# A minibinder against an Imm40 family immunity protein

The target was an Imm40 family immunity protein from Gammaproteobacteria.

Target sequence: MNIPEELKGKEITLGHLHLSEIAWRKIDALKLVGHLQSKGDFILGGDVLKKEVDGYRPNYDSWYLNQEDGDATQSAERARNYINKYPEGDYAFVFVVA

Starting binder sequence: MSEKAKEILELLQEVIEKVKKGDLDVRDKLIEAEEKADEEVGLQIAFYIQDLPIYENNPGLAKQYEKQLEEAREKIREILEKRAQ

The predicted pose of the binder on its target:
């Protein structure tokens, strides 16, 4: 996944979880959704992480969209709807893109 | 390596073997492995529990999930072996 210029330096690394995935705070995650939509990328789903004392942790919340049930635009809208359920500050998001 | 550490790695291997066969009914095994683990290892397993619905609902991507689980198991093995030294 190519990172748009405005998001460079905004990556949240998950080395404390031994994960190579990149997480994004809400405002940056919404920008990334817009970028993925403009490229026609399909967002299969994502993971919600909550900031705790020792870093971001899985909060057992995720979303998905079956590729047979939608298109790239619908996948972006589903991602936005899910992300917008969470307040700014304490949450980050990891995307799974087709 | 402790007996609990061996049980965690075996549960994860069993999950990987099921996913290789296209069988994604693995939630209970992942939860069992998470429950046996300490916080550091358990949080890593928790991420894959959280990911599971994405792959259950896009089964053509099972090989991607399998590869992620294999990498996760190898990292967990390294952590657990290092603690035994």

Every structure here was predicted, and every effect on binding was a computational judgment of the modelled interface, not a measurement.

## The central face of helix 3

Step 1 made Y48K and I54Q in the binder's third helix. Y48 had rested on target L19, and I54 had covered target L44, G45, G46, Y64 and V96. The calculation strongly disfavored the pair and gave no reliable placement for the binder. Both mutations put polar groups against largely nonpolar surface, which probably explained the loss. The starting design remained the incumbent.

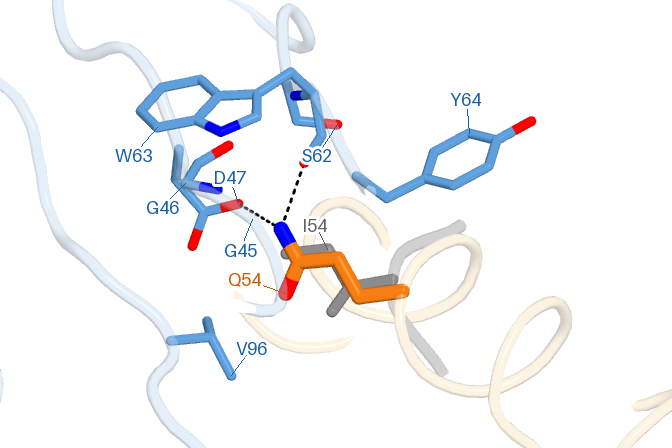
Binder I54Q, with the old side chain in gray, the new one in orange, and target residues including G45, G46, Y64 and V96 in blue. Each close-up shows one of several predicted models, with close polar atoms joined by dashes; only those that persist from model to model count as bonds in the text.

Step 2 combined L43G, A46G, F47I and Q50I. L43 had touched target L17 and R57, A46 target P58 and Y60, and F47 target L19, E21, D47, P58 and V94. Q50 had hydrogen-bonded to target D47 and the backbone of V48, N59, Y60 and D61. The variant scored far below the incumbent, and its position was uncertain. Lost packing, lost hydrogen bonds and two helix-loosening glycines could all have contributed.

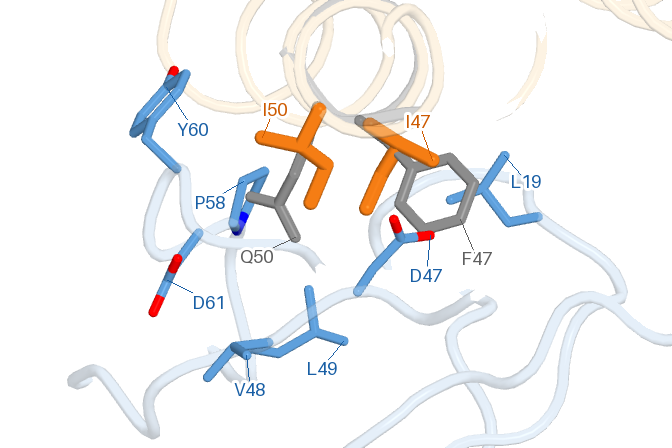
Binder Q50I and F47I, with target residues including L19, D47, P58 and Y60.

Step 3 shortened a single side chain with Q44N, where the glutamine had leaned on target H18. The modelled interaction got stronger, making this the incumbent. N44 hydrogen-bonded to the backbone of target L17 and H18, although binder F47 lost contact with target P58. The shorter amide seemed better placed to reach that stretch of main chain.

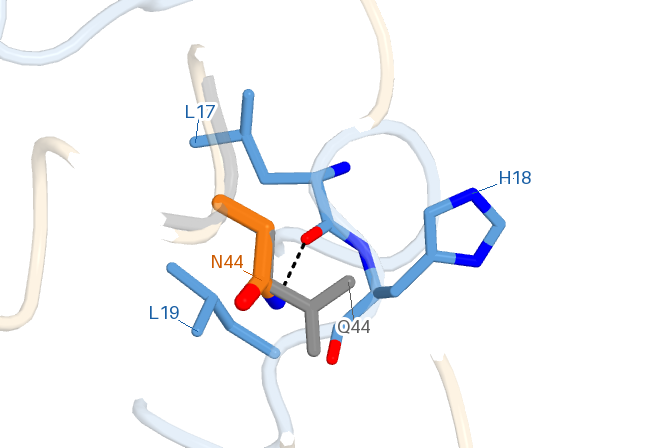
Binder Q44N beside target L17, H18 and L19.

Step 4 paired E34F, in helix 2, with D51K. E34 had hydrogen-bonded to target Y60, while D51 had sat near the like charge of target D47. The result was about level with the incumbent, and neither mutation was kept. K51 formed a salt bridge with target D47 and touched V96, but F34 only grazed target Y60. Elsewhere, new contacts with target L49, V96 and V97 came alongside losses, including the bond from binder Q50 to target D47. Gains and losses may have cancelled.

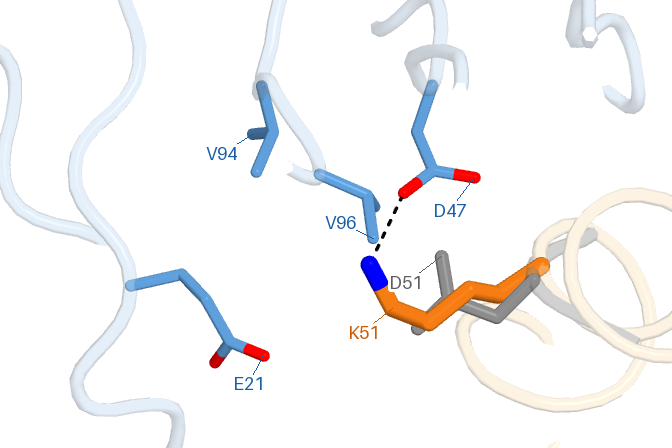
Binder D51K with target E21, D47, V94 and V96.

Step 5 tried Q50W and N57L. Q50 had held its hydrogen-bond network at the target's N59–D61 loop, and binder N57 had lain against target Y64, its backbone bonded to target N66. This was computed to be highly unfavorable, with no dependable bound arrangement. Tryptophan was probably too bulky and could not reproduce the amide's bonds, though N57L may have added to the cost.

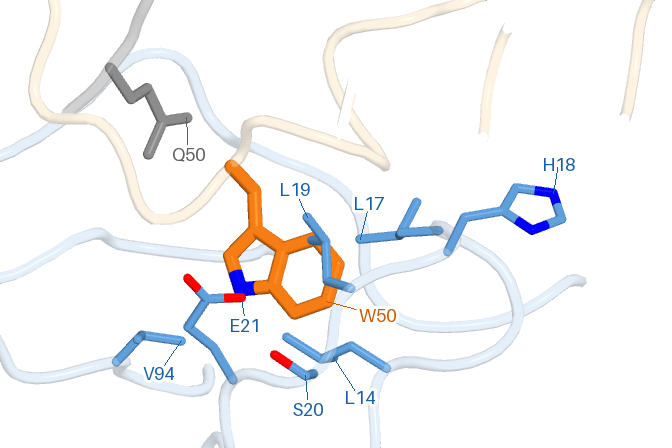
Binder Q50W, with the variant laid onto the earlier design's pose and target residues including L17, H18, L19 and E21 drawn.

## Around target H18 and L19

Step 6 introduced N44L and F47I. N44 had bonded to the backbone of target L17 and H18, and F47 had contacted target L19, E21, D47 and V94. The modelled interaction became much weaker. The new leucine lay against target L17 and H18, while I47 reached only target L19 and P58. Binder E40 and Y48 also lost their packing in this region. A short, branched isoleucine looked a poor substitute for the broad ring, but this step alone could not separate the mutations.

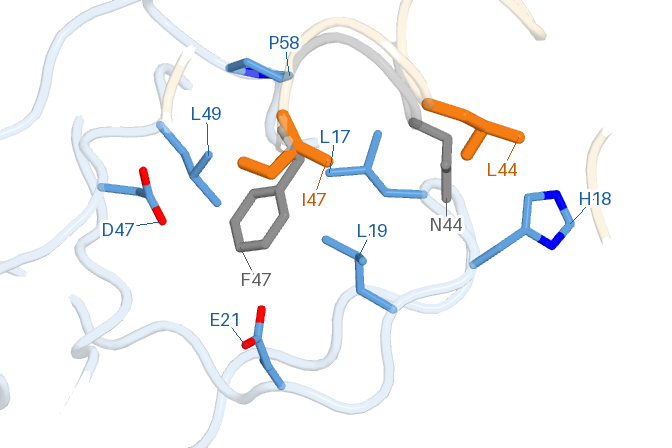
Binder F47I and N44L, with target residues including L17, H18, L19 and P58.

In step 7, N44L came with L61E, in the loop after helix 3. N44 again gave up its backbone bonds, and L61 had touched target L44. The calculation favored this pair, and both entered the incumbent. Binder L44 settled on target H18 and L19. E61 kept the contact with target L44, added A98 and hydrogen-bonded to Q67, while binder Y55 reached target V96. Either mutation could have supplied the gain, but leucine's acceptance here pointed to F47I as the likelier problem in step 6.

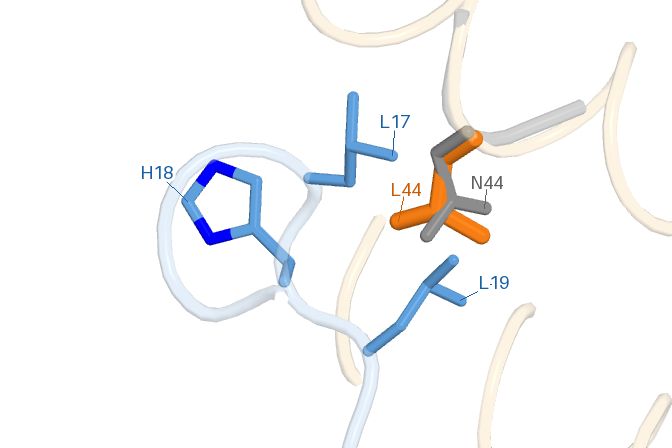
Binder N44L beside target L17, H18 and L19.

Step 8 made F47M and N57I. In the incumbent, F47 had spanned target L19, E21, D47, L49 and V94, and N57 had met target Y64 and N66. The variant scored far lower. M47 gained target P58 but lost E21 and V94, whereas I57 preserved the asparagine's contacts. Binder I54 and Y55 also lost some packing. A flexible methionine may have filled the site less well than a flat ring, although a cost from N57I could not be excluded.

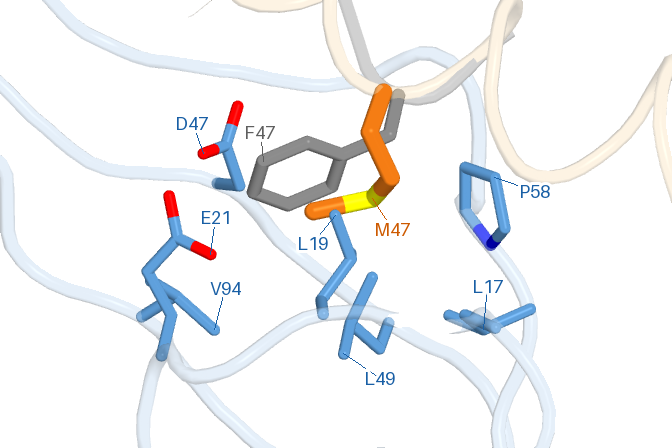
Binder F47M, with target residues including L19, E21, D47, L49 and V94.

Step 9 changed two neighbors with L43G and L44D. Binder L43 had lain across target L17 and R57, and binder L44 across target H18 and L19. The pair was heavily disfavored by the calculation, which could not place the binder with confidence. Removing one leucine's side chain and putting a charge in place of the other probably stripped this patch of its nonpolar cover.

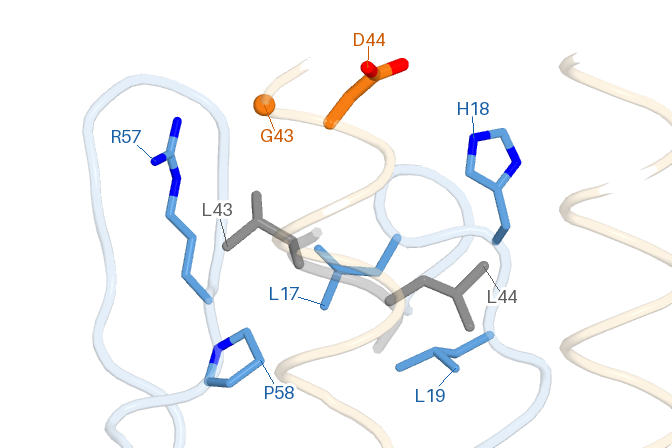
Binder L44D and L43G, with the variant laid onto the earlier design's pose, near target L17, H18, L19, R57 and P58.

## The acidic patch and the Y60 loop

Step 10 brought Q13E, A46V, D51R and G60L together. Binder Q13 and G60 had made no persistent target contact, A46 had touched target P58 and Y60, and D51 had still faced target D47. The set was computed to be favorable, and all four were carried forward.

R51 formed salt bridges with both target E21 and D47 and lay against V96. V46 kept the alanine's partners, and E13 and L60 stayed off the interface. Binder Q64 gained a hydrogen bond to the backbone of target V97, while binder E34, F47 and Q50 lost their links to target Y60, V94 and D47, respectively. Replacing repulsion with attraction was the most plausible benefit, and arginine bridged two acids where the lysine of step 4 had bridged one. Its contribution was not isolated, however.

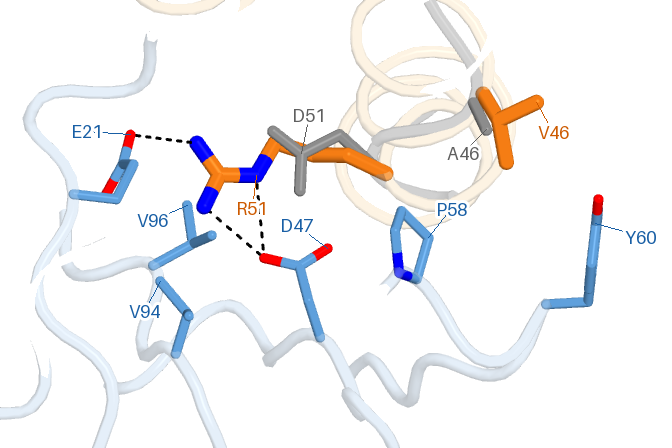
Binder D51R and A46V, with target residues including E21, D47, P58 and Y60.

Step 11 tested E40K, V46S, Y48S and Y55F. E40 had hydrogen-bonded to target H18, V46 had contacted target P58 and Y60, Y48 target L19, and Y55 target V96. The modelled interaction weakened sharply. K40 touched target H18 without the bond, S46 retained only target Y60, and S48 had no lasting partner. F55 stayed on target V96, but binder R51 left it. The two small serines probably gave up useful packing, though the blame could not be apportioned.

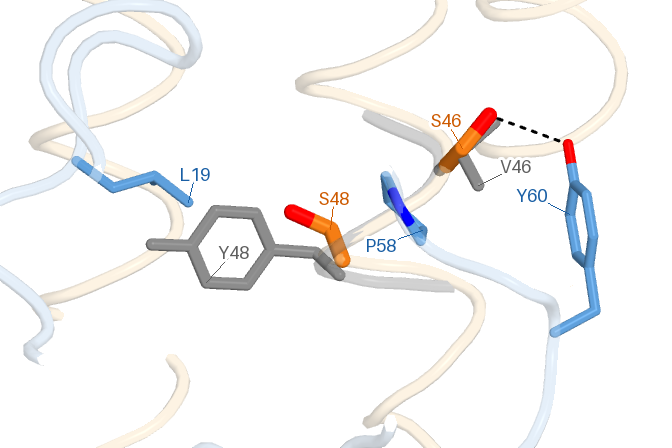
Binder V46S and Y48S with target L19, P58 and Y60.

## The start of helix 3

Step 12 made E40V alone, replacing the glutamate that had both rested on and bonded to target H18. The calculation showed no clear preference, so the incumbent stood. V40 merely brushed the histidine. The hydrogen bond therefore seemed dispensable, and its loss was unlikely to explain step 11.

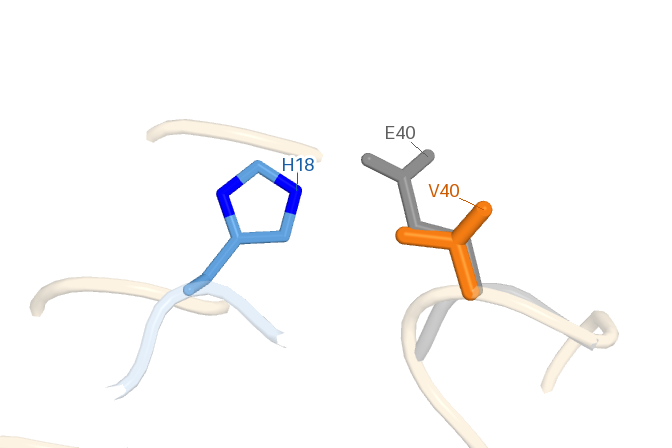
Binder E40V beside target H18.

Step 13 moved one residue along to E39Y, where the glutamate had formed a salt bridge with target R57. The variant scored about the same as the incumbent and was not retained. Y39 hydrogen-bonded to target D54 and R57, apparently trading one polar arrangement for another of similar worth.

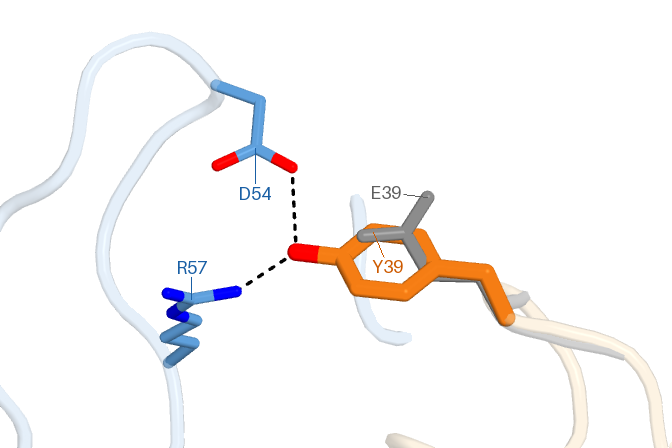
Binder E39Y with target D54 and R57.

## Along helix 3 and the following loop

Step 14 coupled L43A with F47W. L43 had contacted target L17 and R57, and F47 had lain among target L19, E21, D47, L49 and P58. The pair was disfavored by the calculation. A43 scarcely reached the target, while W47 kept most of the ring's partners, exchanging target E21 for V94. The penalty was smaller than in variants carrying isoleucine or methionine at binder position 47. That suggested a preference for an aromatic ring, although the accompanying mutations differed.

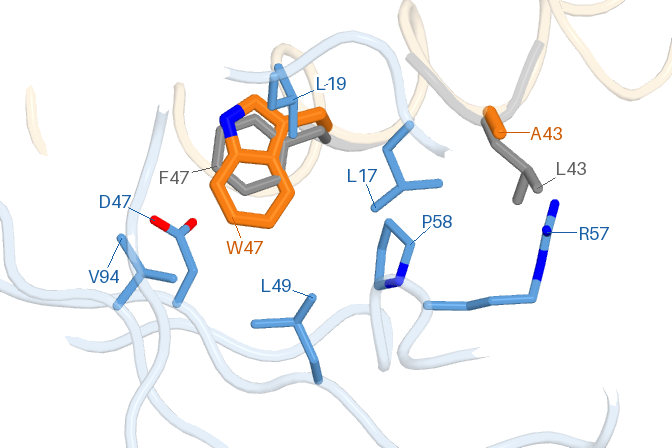
Binder F47W and L43A, with target residues including L17, L19, D47, R57 and V94.

Step 15 comprised K20R, V46A, E61Y and R77K. Binder K20 and R77 had no regular target partners, V46 had touched target P58 and Y60, and E61 had met target L44 and bonded to Q67. The modelled interaction was essentially unchanged, and the incumbent stayed. A46 kept the valine's partners, Y61 kept the glutamate's and added target A98, and R20 and K77 remained uninvolved. Valine at binder position 46 thus seemed unlikely to have driven the gain in step 10.

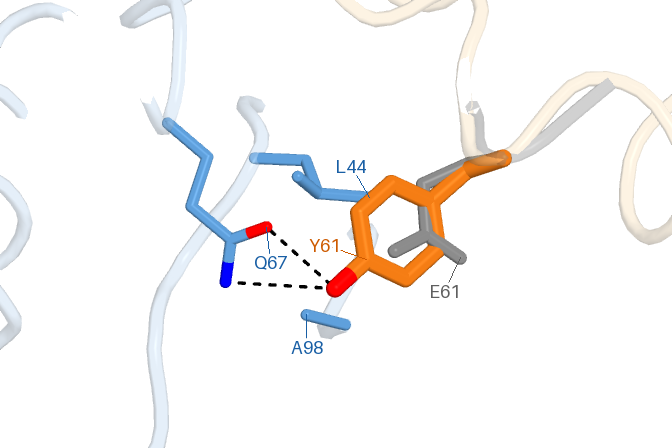
Binder E61Y with target L44, Q67 and A98.

Step 16 removed two charges with R51Q and E61L. R51 had paired with target E21 and D47 and touched V96, while E61 had contacted target L44 and bonded to Q67. This scored far below the incumbent. Q51 hydrogen-bonded to target D47 but could form neither salt bridge, and L61 retained only target L44. Binder F47, Y55 and Q64 also lost contacts. Since earlier incumbents had carried L61, losing the arginine seemed the likelier cause, though the missing bond to target Q67 may have mattered too.

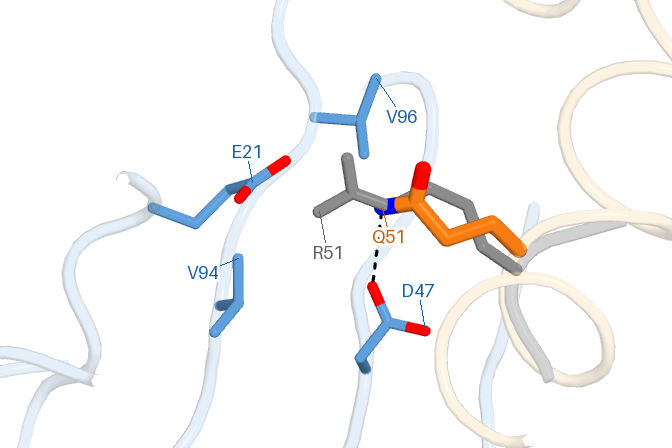
Binder R51Q with target E21, D47, V94 and V96.

Step 17 made Q50H and P53Y. Q50 had bonded to the backbone of target V48, N59, Y60 and D61, and P53 had sat against target Y64. The change was computed to be unfavorable. H50 still touched target P58 and Y60 and kept its main-chain bond to target S62, but the amide's network was gone. Y53 remained on target Y64, while binder R51 lost its packing against target D47. Histidine probably could not match glutamine's hydrogen-bond geometry, though P53Y was not tested separately.

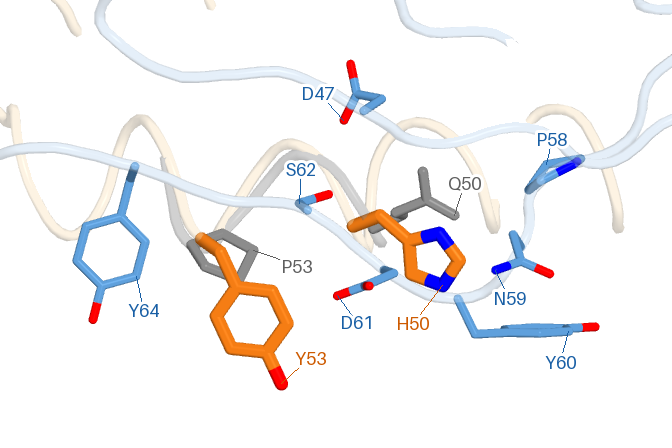
Binder Q50H and P53Y, with target residues including P58, N59, Y60, D61 and Y64.

## The interface as a whole

The best design was the incumbent from step 10, which scored far above the start in the calculation. It carried Q13E, Q44L (by way of asparagine), A46V, D51R, G60L and L61E, and its interface was predicted with confidence.

Final binder sequence: MSEKAKEILELLEEVIEKVKKGDLDVRDKLIEAEEKADEEVGLLIVFYIQRLPIYENNPLEAKQYEKQLEEAREKIREILEKRAQ

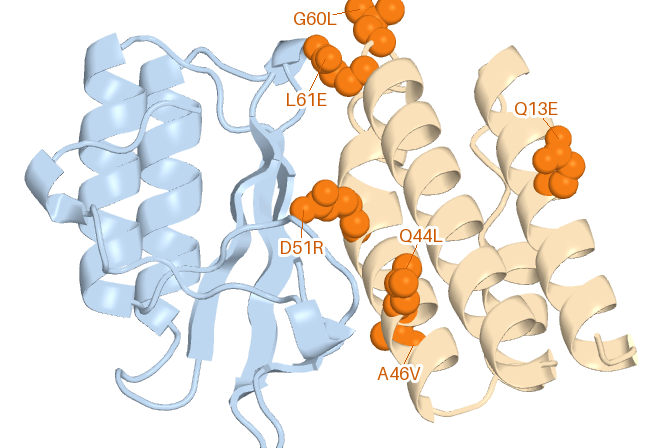
The whole final complex, with the target in pale blue, the binder in pale orange and side chains that differ from the start as orange spheres.

The predictions favored a binder whose helix 3 presented phenylalanine at 47 to the surface around target L19, glutamine at 50 to the backbone of the target's Y60 loop, and arginine at 51 to target E21 and D47. Around these they favored substantial nonpolar or aromatic side chains at binder positions 43, 48 and 54, and alanine or valine at 46. Binder position 44 accepted either a backbone-bonding asparagine or a leucine, and position 61 a glutamate or tyrosine able to bond to target Q67. Binder positions 39 and 40 each tolerated a single substitution.

The calculation disfavored variants that put glycines into helix 3, replaced the ring at binder position 47 or the amide at 50, removed the positive charge at 51, or set small polar or charged residues against the target's nonpolar patches. Most of these preferences were inferred from combined mutations, so the predictions supported the overall pattern more firmly than any one residue: an amide and a positive charge, flanked by close hydrophobic packing.